The target is tRNA CCA-pyrophosphorylase from Methanosarcinales.

Target sequence: MIETILISARTIDQGATLEEKTSQAYFDAAAYCELNESNLAALGLSVGENARVTTPHGTVVVPVKIDDRLPDDISFIPMGPWSNAVLDPDTCGCGMPGFKGVPAKIEPTTDSVLGMKELMATYKE

Starting minibinder, 66 residues: PSKVERRKEALKKYASPEMYREMVEEVDRIVRNNPNLSDEELVEEIFMEQADYFPGAQYVYKSVFN

Structure prediction before any mutation:
């Protein structure tokens, strides 16, 4: 387990298309957590393996990607339905991309990543 | 009230006045463009579109089901 500040913003891949939000292309563009190489090693994870990200606002399981431009104390999930599960709705104040981070605990898991419809179903309960 | 109308009300809690207006206009466009979707299907479509840029979208979505 590691502790970081989680940040989120829209990415070029999300903005490049009018993809259907249930498509694999959208899933690939939005459902992941970026960490630097040192953090992946500390978690014992390879790219594409799953992590559980937990904040005061919730928890989400996403595969990890590497971005060595990130500092050790920063993690990133693209703005989207998966990051929505763990973000603070009050700190963004109106749909602005959040550079204001949120404390996150990140740990390896074998749990599956929820697809868009599965994720949405958890909100109806 | 319909789930779509409940979603519009909930947006007031989480969006600034400027973003509220823009997001309500998006809701209205989605409703107009999808005349065959049910009330529940409409709020699902709205969530998928607004979650792409709005970190409060899941809280608004959940509120229409309680």
């Amino acid at each position: 387990m590691i502790e970081t500040i989680l940040i989120s913003a829209r990415t070029i891949d999300q903005g490049a298309t009018l993809e259907e939000k249930t498509s694999q292309a959208y899933f690939d563009a939005a459902a992941y957590c970026e960490l630097n190489e040192s953090n992946l090693a500390a978690l014992g994870l390879s790219v594409g393996e799953n992590a559980r990200v937990t904040t005061p606002h919730g928890t989400v399981v996403v595969p990890v990607k590497i971005d060595d431009r990130l500092p050790d104390d920063i993690s990133f999930i693209p703005m989207g339905p998966w990051s929505n599960a763990v973000l603070d709705p009050d700190t963004c104040g109106c749909g602005m991309p959040g550079f204001k981070g949120v404390p996150a605990k990140i740990e390896p898991t074998t749990d599956s990543v929820l697809g868009m419809k599965e994720l949405m179903a958890t909100y109806k309960e | 009230p319909s789930k779509v109308e409940r979603r519009k009300e909930a947006l007031k809690k989480y969006a600034s006045p400027e973003m509220y207006r823009e997001m309500v206009e998006e809701v209205d466009r989605i409703v107009r463009n999808n005349p065959n979707l049910s009330d529940e299907e409409l709020v699902e479509e709205i969530f998928m579109e607004q979650a792409d840029y709005f970190p409060g979208a899941q809280y608004v979505y959940k509120s229409v089901f309680n």

All structures and effects on binding described here are computed predictions, not measurements.

The first mutant, Y61F in helix 4 of the binder, leaves computed binding essentially unchanged. Phenylalanine lies against target M120, Y123 and K124 just as tyrosine does, which suggests that the ring provides the packing and the hydroxyl adds little. The starting design remains the parent, the design on which the next mutant is built.

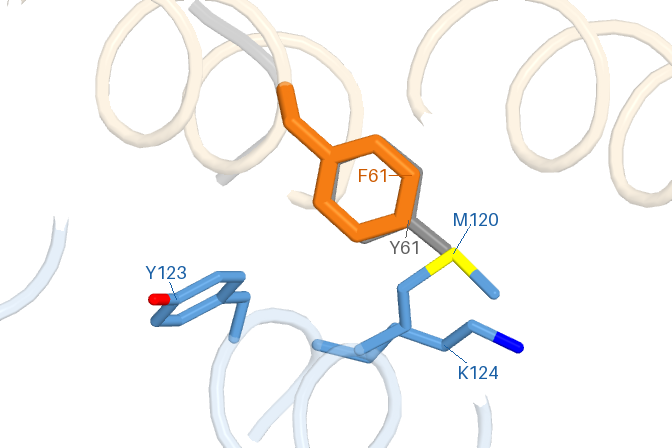
Y61F beside target M120, Y123 and K124, with the old side chain in gray, the new one in orange and target residues in blue. Only one of the repeated predictions is pictured each time, with dashes for its possible hydrogen bonds; some don't hold up in repeat predictions, and the text doesn't count them.

Combining Y61V with the adjacent K62M gives a predicted loss. Valine retains target Y123 but no longer reaches M120 or K124, while methionine touches Y123 as the lysine did. The shorter reach at position 61 is the likelier cause, although the two substitutions are not separated. Neither is kept.

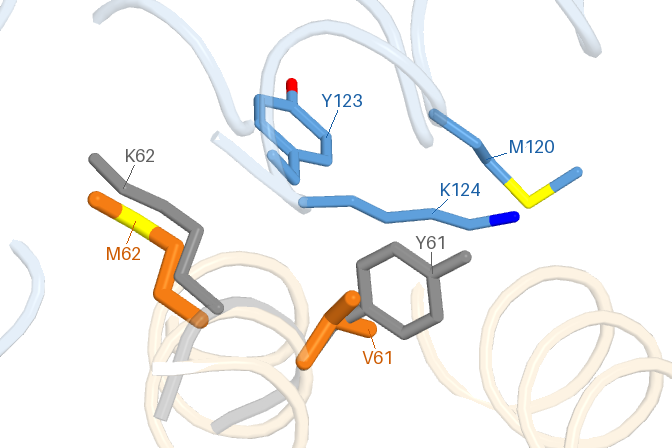
Y61V and K62M with target M120, Y123 and K124.

Y59W with F65N, both in helix 4, is predicted to be tolerated, without a gain. Tryptophan takes over the tyrosine's contact with target P89, whereas asparagine only grazes target K124, on which the phenylalanine rested. Close packing at position 65 thus appears dispensable in this combination. The parent is unchanged.

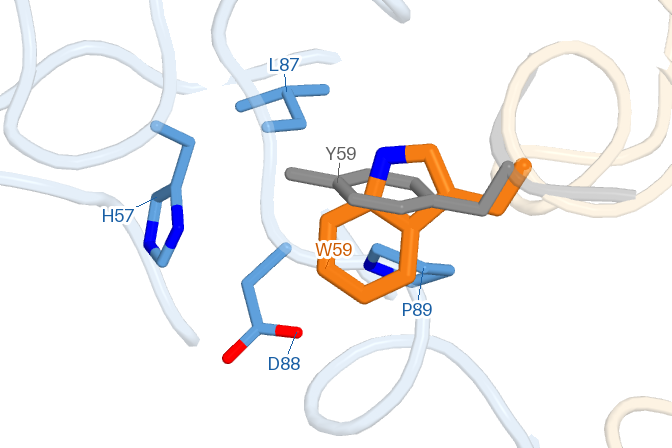
Y59W with target H57, L87, D88 and P89.

Q58K, in helix 4, is predicted to be advantageous. Lysine preserves the glutamine's hydrogen bonds with target N84 and its packing against N84 and Y123, and adds a hydrogen bond to the backbone of target A85. N84 and A85 lie near the end of a helical stretch, where exposed carbonyl oxygens plausibly suit a positive amino group. This mutant becomes the parent.

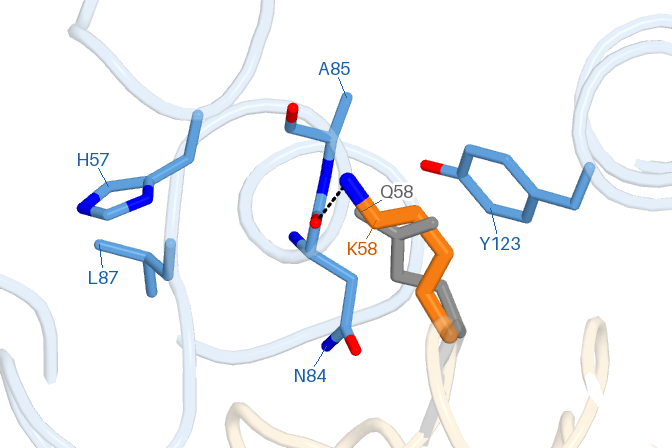
Q58K with target H57, N84, A85, L87 and Y123.

The helix 3 pair E44K and E49M produces a large predicted loss and is discarded. In the parent, binder E44 forms a salt bridge with target K124 and leans on M120, while binder E49 hardly reaches target K21. The mutant cannot be placed reliably on the target, so its contacts are unknown. Removing acidic groups and adding a positive charge near these lysines may make the surfaces repel.

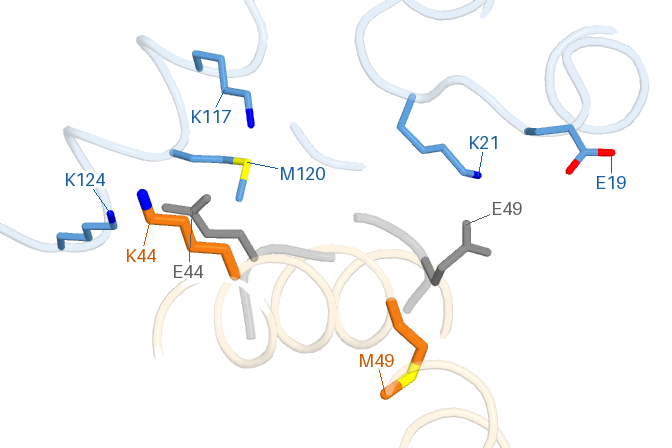
E44K and E49M laid onto the parent's pose, with target E19, K21, K117, M120 and K124.

With P55Y, in the loop between helices 3 and 4, computed binding goes down. Proline sits against target M79, L87 and C92; tyrosine keeps M79 and L87 and hydrogen-bonds to target S8. However, binder F47 loses target P81 and Y123, and binder E44 loses target M120. The larger ring seems to be accommodated at the expense of helix 3 packing, and the parent is retained.

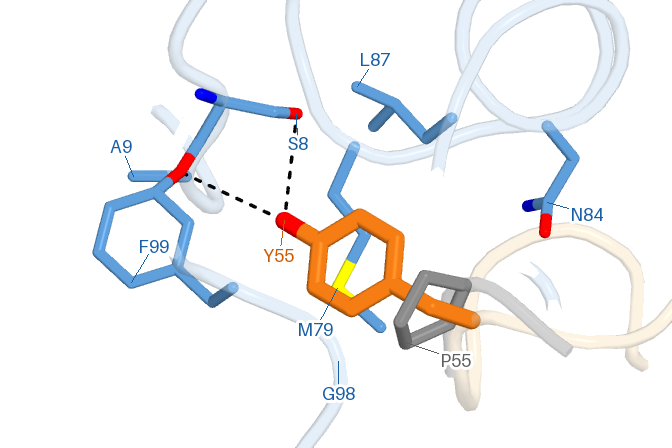
P55Y with target S8, M79, L87 and neighbouring residues.

E49W together with A51Y, both in helix 3, is predicted to be severely damaging. Tryptophan meets target E19 and K21, and tyrosine makes new hydrogen bonds to target P81, A85 and Y123. Yet the main-chain hydrogen bond to target G80 shifts from binder position 51 to D52, and binder Y14, E44 and F47 each lose packing. A bulky replacement for alanine may displace the helix, although the tryptophan could also contribute. The pair is dropped.

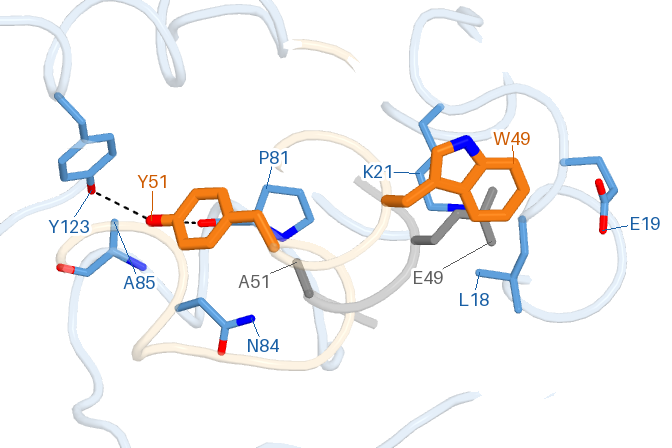
A51Y and E49W with target E19, K21, P81, N84, A85 and Y123.

Computed binding falls sharply with M48P, in helix 3. The parent's methionine spans target K21, M116 and M120, whereas the mutant has no dependable modelled position on the target. Proline removes that long hydrophobic side chain and lacks the amide hydrogen needed within a helix, so both lost packing and helix distortion are plausible causes. Methionine stays.

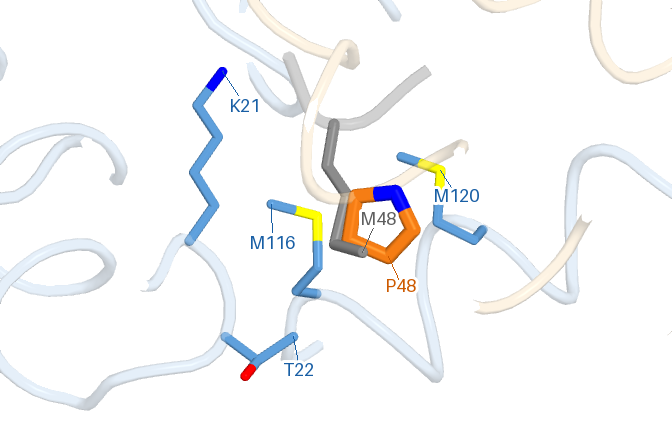
M48P with target K21, T22, M116 and M120.

A mutant carrying D52N in helix 3 and Y59E in helix 4 shows a predicted loss. Asparagine maintains the hydrogen bonds to target Q14 and Y26 but, being neutral, cannot form the aspartate's salt bridge with target K21. Glutamate still touches target P89, but gives up the contact with D88 and brings a like charge into its vicinity. Either change could be responsible, and neither is carried forward.

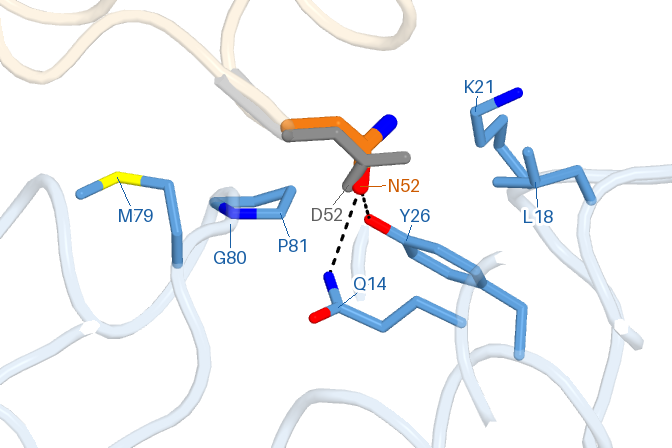
D52N with target Q14, K21, Y26 and neighbouring residues.

K58F, in helix 4, brings a large predicted loss. The ring packs broadly against target P81, N84, L119, M120 and Y123, but the lysine's hydrogen bonds with N84 and A85 disappear. Binder F47 also loses P81 and Y123, and binder A51 its main-chain bond to target G80. The new ring appears to compete for surface that F47 already covers. The parent keeps its lysine.

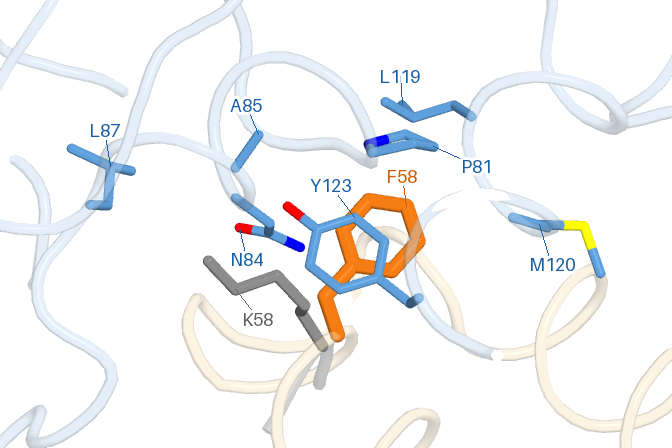
K58F with target P81, N84, A85, L119, M120 and Y123.

Y14A in helix 1, combined with E44R in helix 3, is predicted to be strongly damaging and is not kept. No reliable bound arrangement emerges. The substitutions remove the ring that rests on target P89 and reverse the charge that pairs with target K124. The similar outcome of the E44K mutant suggests that positive charge is unsuitable at position 44, although neither reversal is tested alone.

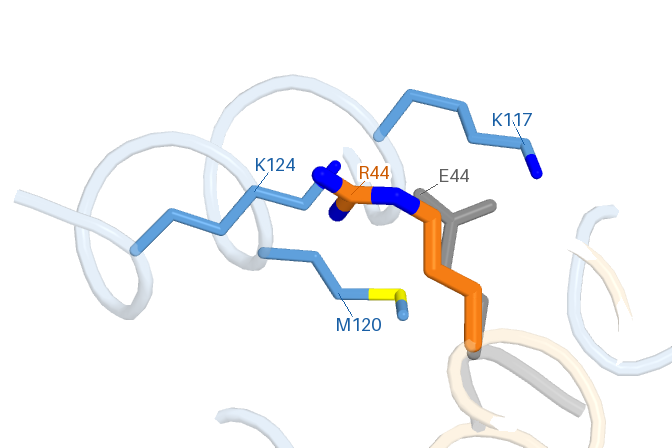
E44R laid onto the parent's pose, with target K117, M120 and K124.

Computed binding goes up with the loop substitutions S16D and P55T. Binder position 16 has no persistent target contact before or after, and threonine retains only target M79 among the proline's partners. Elsewhere, the backbone of binder F54 gains a hydrogen bond to target N84, and the salt bridge with target K21 passes from binder D52 to E49. These contacts do not clearly explain the gain, though replacing proline may let the loop settle differently. Both substitutions enter the parent.

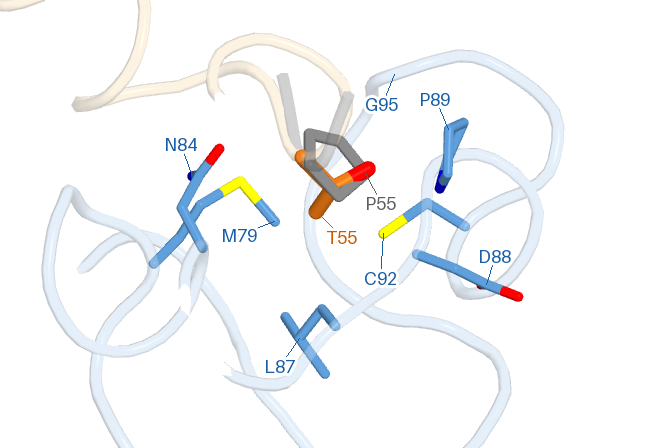
P55T with target M79, N84, L87, D88 and C92.

F47G in helix 3 with G56E at the start of helix 4 lowers computed binding steeply. Phenylalanine covers target P81, M120 and Y123, whereas glycine makes only marginal contact with M120, and binder E44 and M48 also lose some packing. Glutamate gains a closer contact with target P89, which binder Y14 loses. Removing the ring and placing flexible glycine in a helix is the likelier explanation, but G56E may share the cost. The parent stands.

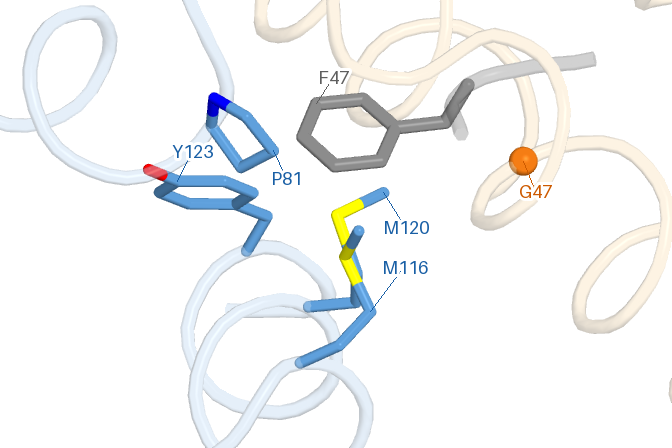
F47G with target P81, M116, M120 and Y123.

Pairing Y61F with K62A in helix 4 yields a predicted gain. Phenylalanine contacts target M120, Y123 and K124, the last of which the parent's tyrosine no longer reaches, while alanine largely withdraws from Y123. Y61F alone was neutral in the starting design, so the benefit may come from K62A, from the combination or from the altered background. Removing a lysine near target K124 could ease repulsion. This mutant becomes the parent.

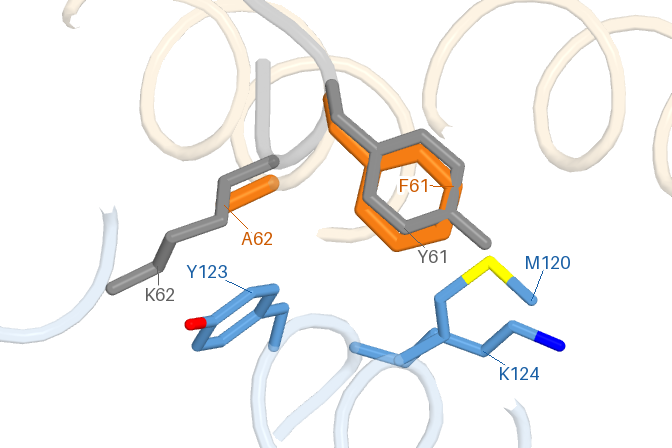
Y61F and K62A with target M120, Y123 and K124.

Y59F with F61W, also in helix 4, results in a large predicted loss. Position 59 still rests on target P89. Tryptophan keeps the phenylalanine's partners and adds a hydrogen bond to the backbone of target M120, but binder E44 leaves target K124 and pairs with K117 instead. The larger indole may disturb the arrangement around K124, although an effect of the missing hydroxyl at position 59 cannot be excluded. Neither substitution is adopted.

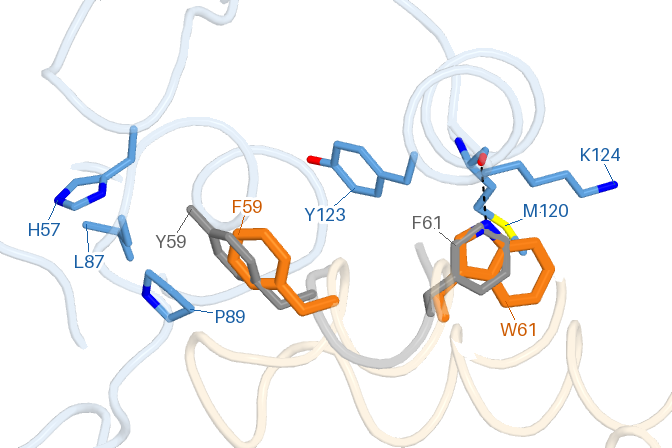
F61W and Y59F with target H57, L87, P89, M120, Y123 and K124.

T55P and K58Q, which restore starting residues in the loop and helix 4, send computed binding far down. Threonine in the parent now touches target M79 and L87 and hydrogen-bonds to the backbone of D88; proline contacts only target T91. Glutamine still packs against target N84 and Y123, but the backbone hydrogen bonds from binder positions 57 and 58 to N84 are lost. This supports a role for the T55 and K58 pair in seating the segment, and both are retained.

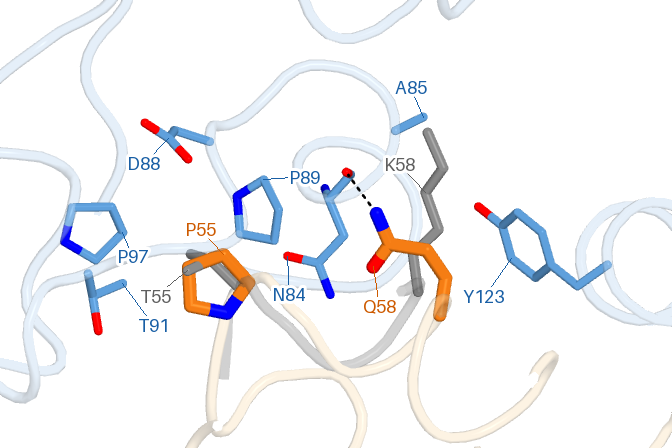
T55P and K58Q with target N84, A85, D88, T91 and Y123.

The best design carries S16D, P55T, Q58K, Y61F and K62A. It shows a large predicted gain over the starting design, and its interface is modelled with confidence.

Final sequence: PSKVERRKEALKKYADPEMYREMVEEVDRIVRNNPNLSDEELVEEIFMEQADYFTGAKYVFASVFN

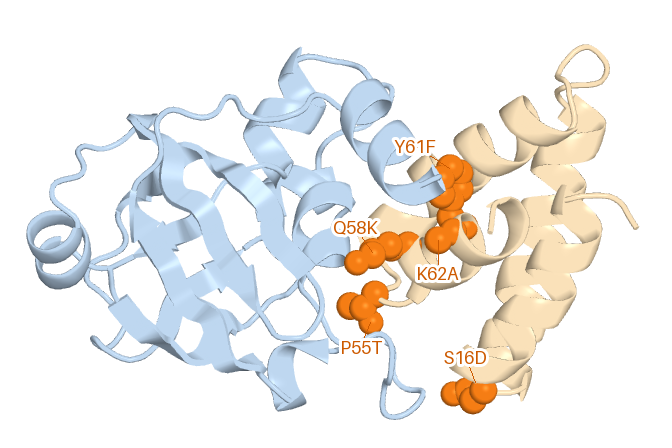
The final complex, with the target in pale blue, the binder in pale orange and side chains that differ from the start as orange spheres.

The predictions favor a binder that covers target P81, M116, M120 and Y123 with hydrophobic side chains of suitable size: phenylalanine at 47, methionine at 48, and phenylalanine or tyrosine at 61. A small alanine at 51 appears to let the binder's backbone meet target G80. Acidic residues flank this core, with binder E40 and E44 pairing with target K124, and binder D52 pairing with target R10 while hydrogen-bonding to Q14 and Y26.

Around target N84, the predictions favor lysine at binder position 58 over glutamine or phenylalanine, with the backbone at 57 and 58 positioned for hydrogen bonding. Threonine at 55 and alanine at 62 belong to favorable combinations, though neither is isolated, and binder Y14 and Y59 supply aromatic packing against target P89.

The predictions disfavor proline at 48, tyrosine at 55 and phenylalanine at 58. With less certainty, because the substitutions come in pairs, they also disfavor positive charge at 44, glycine at 47, bulk at 51, loss of charge at 52, and valine or tryptophan at 61. On this target, larger rings that add local contacts repeatedly accompany a predicted loss when the existing contacts of helix 3 are displaced.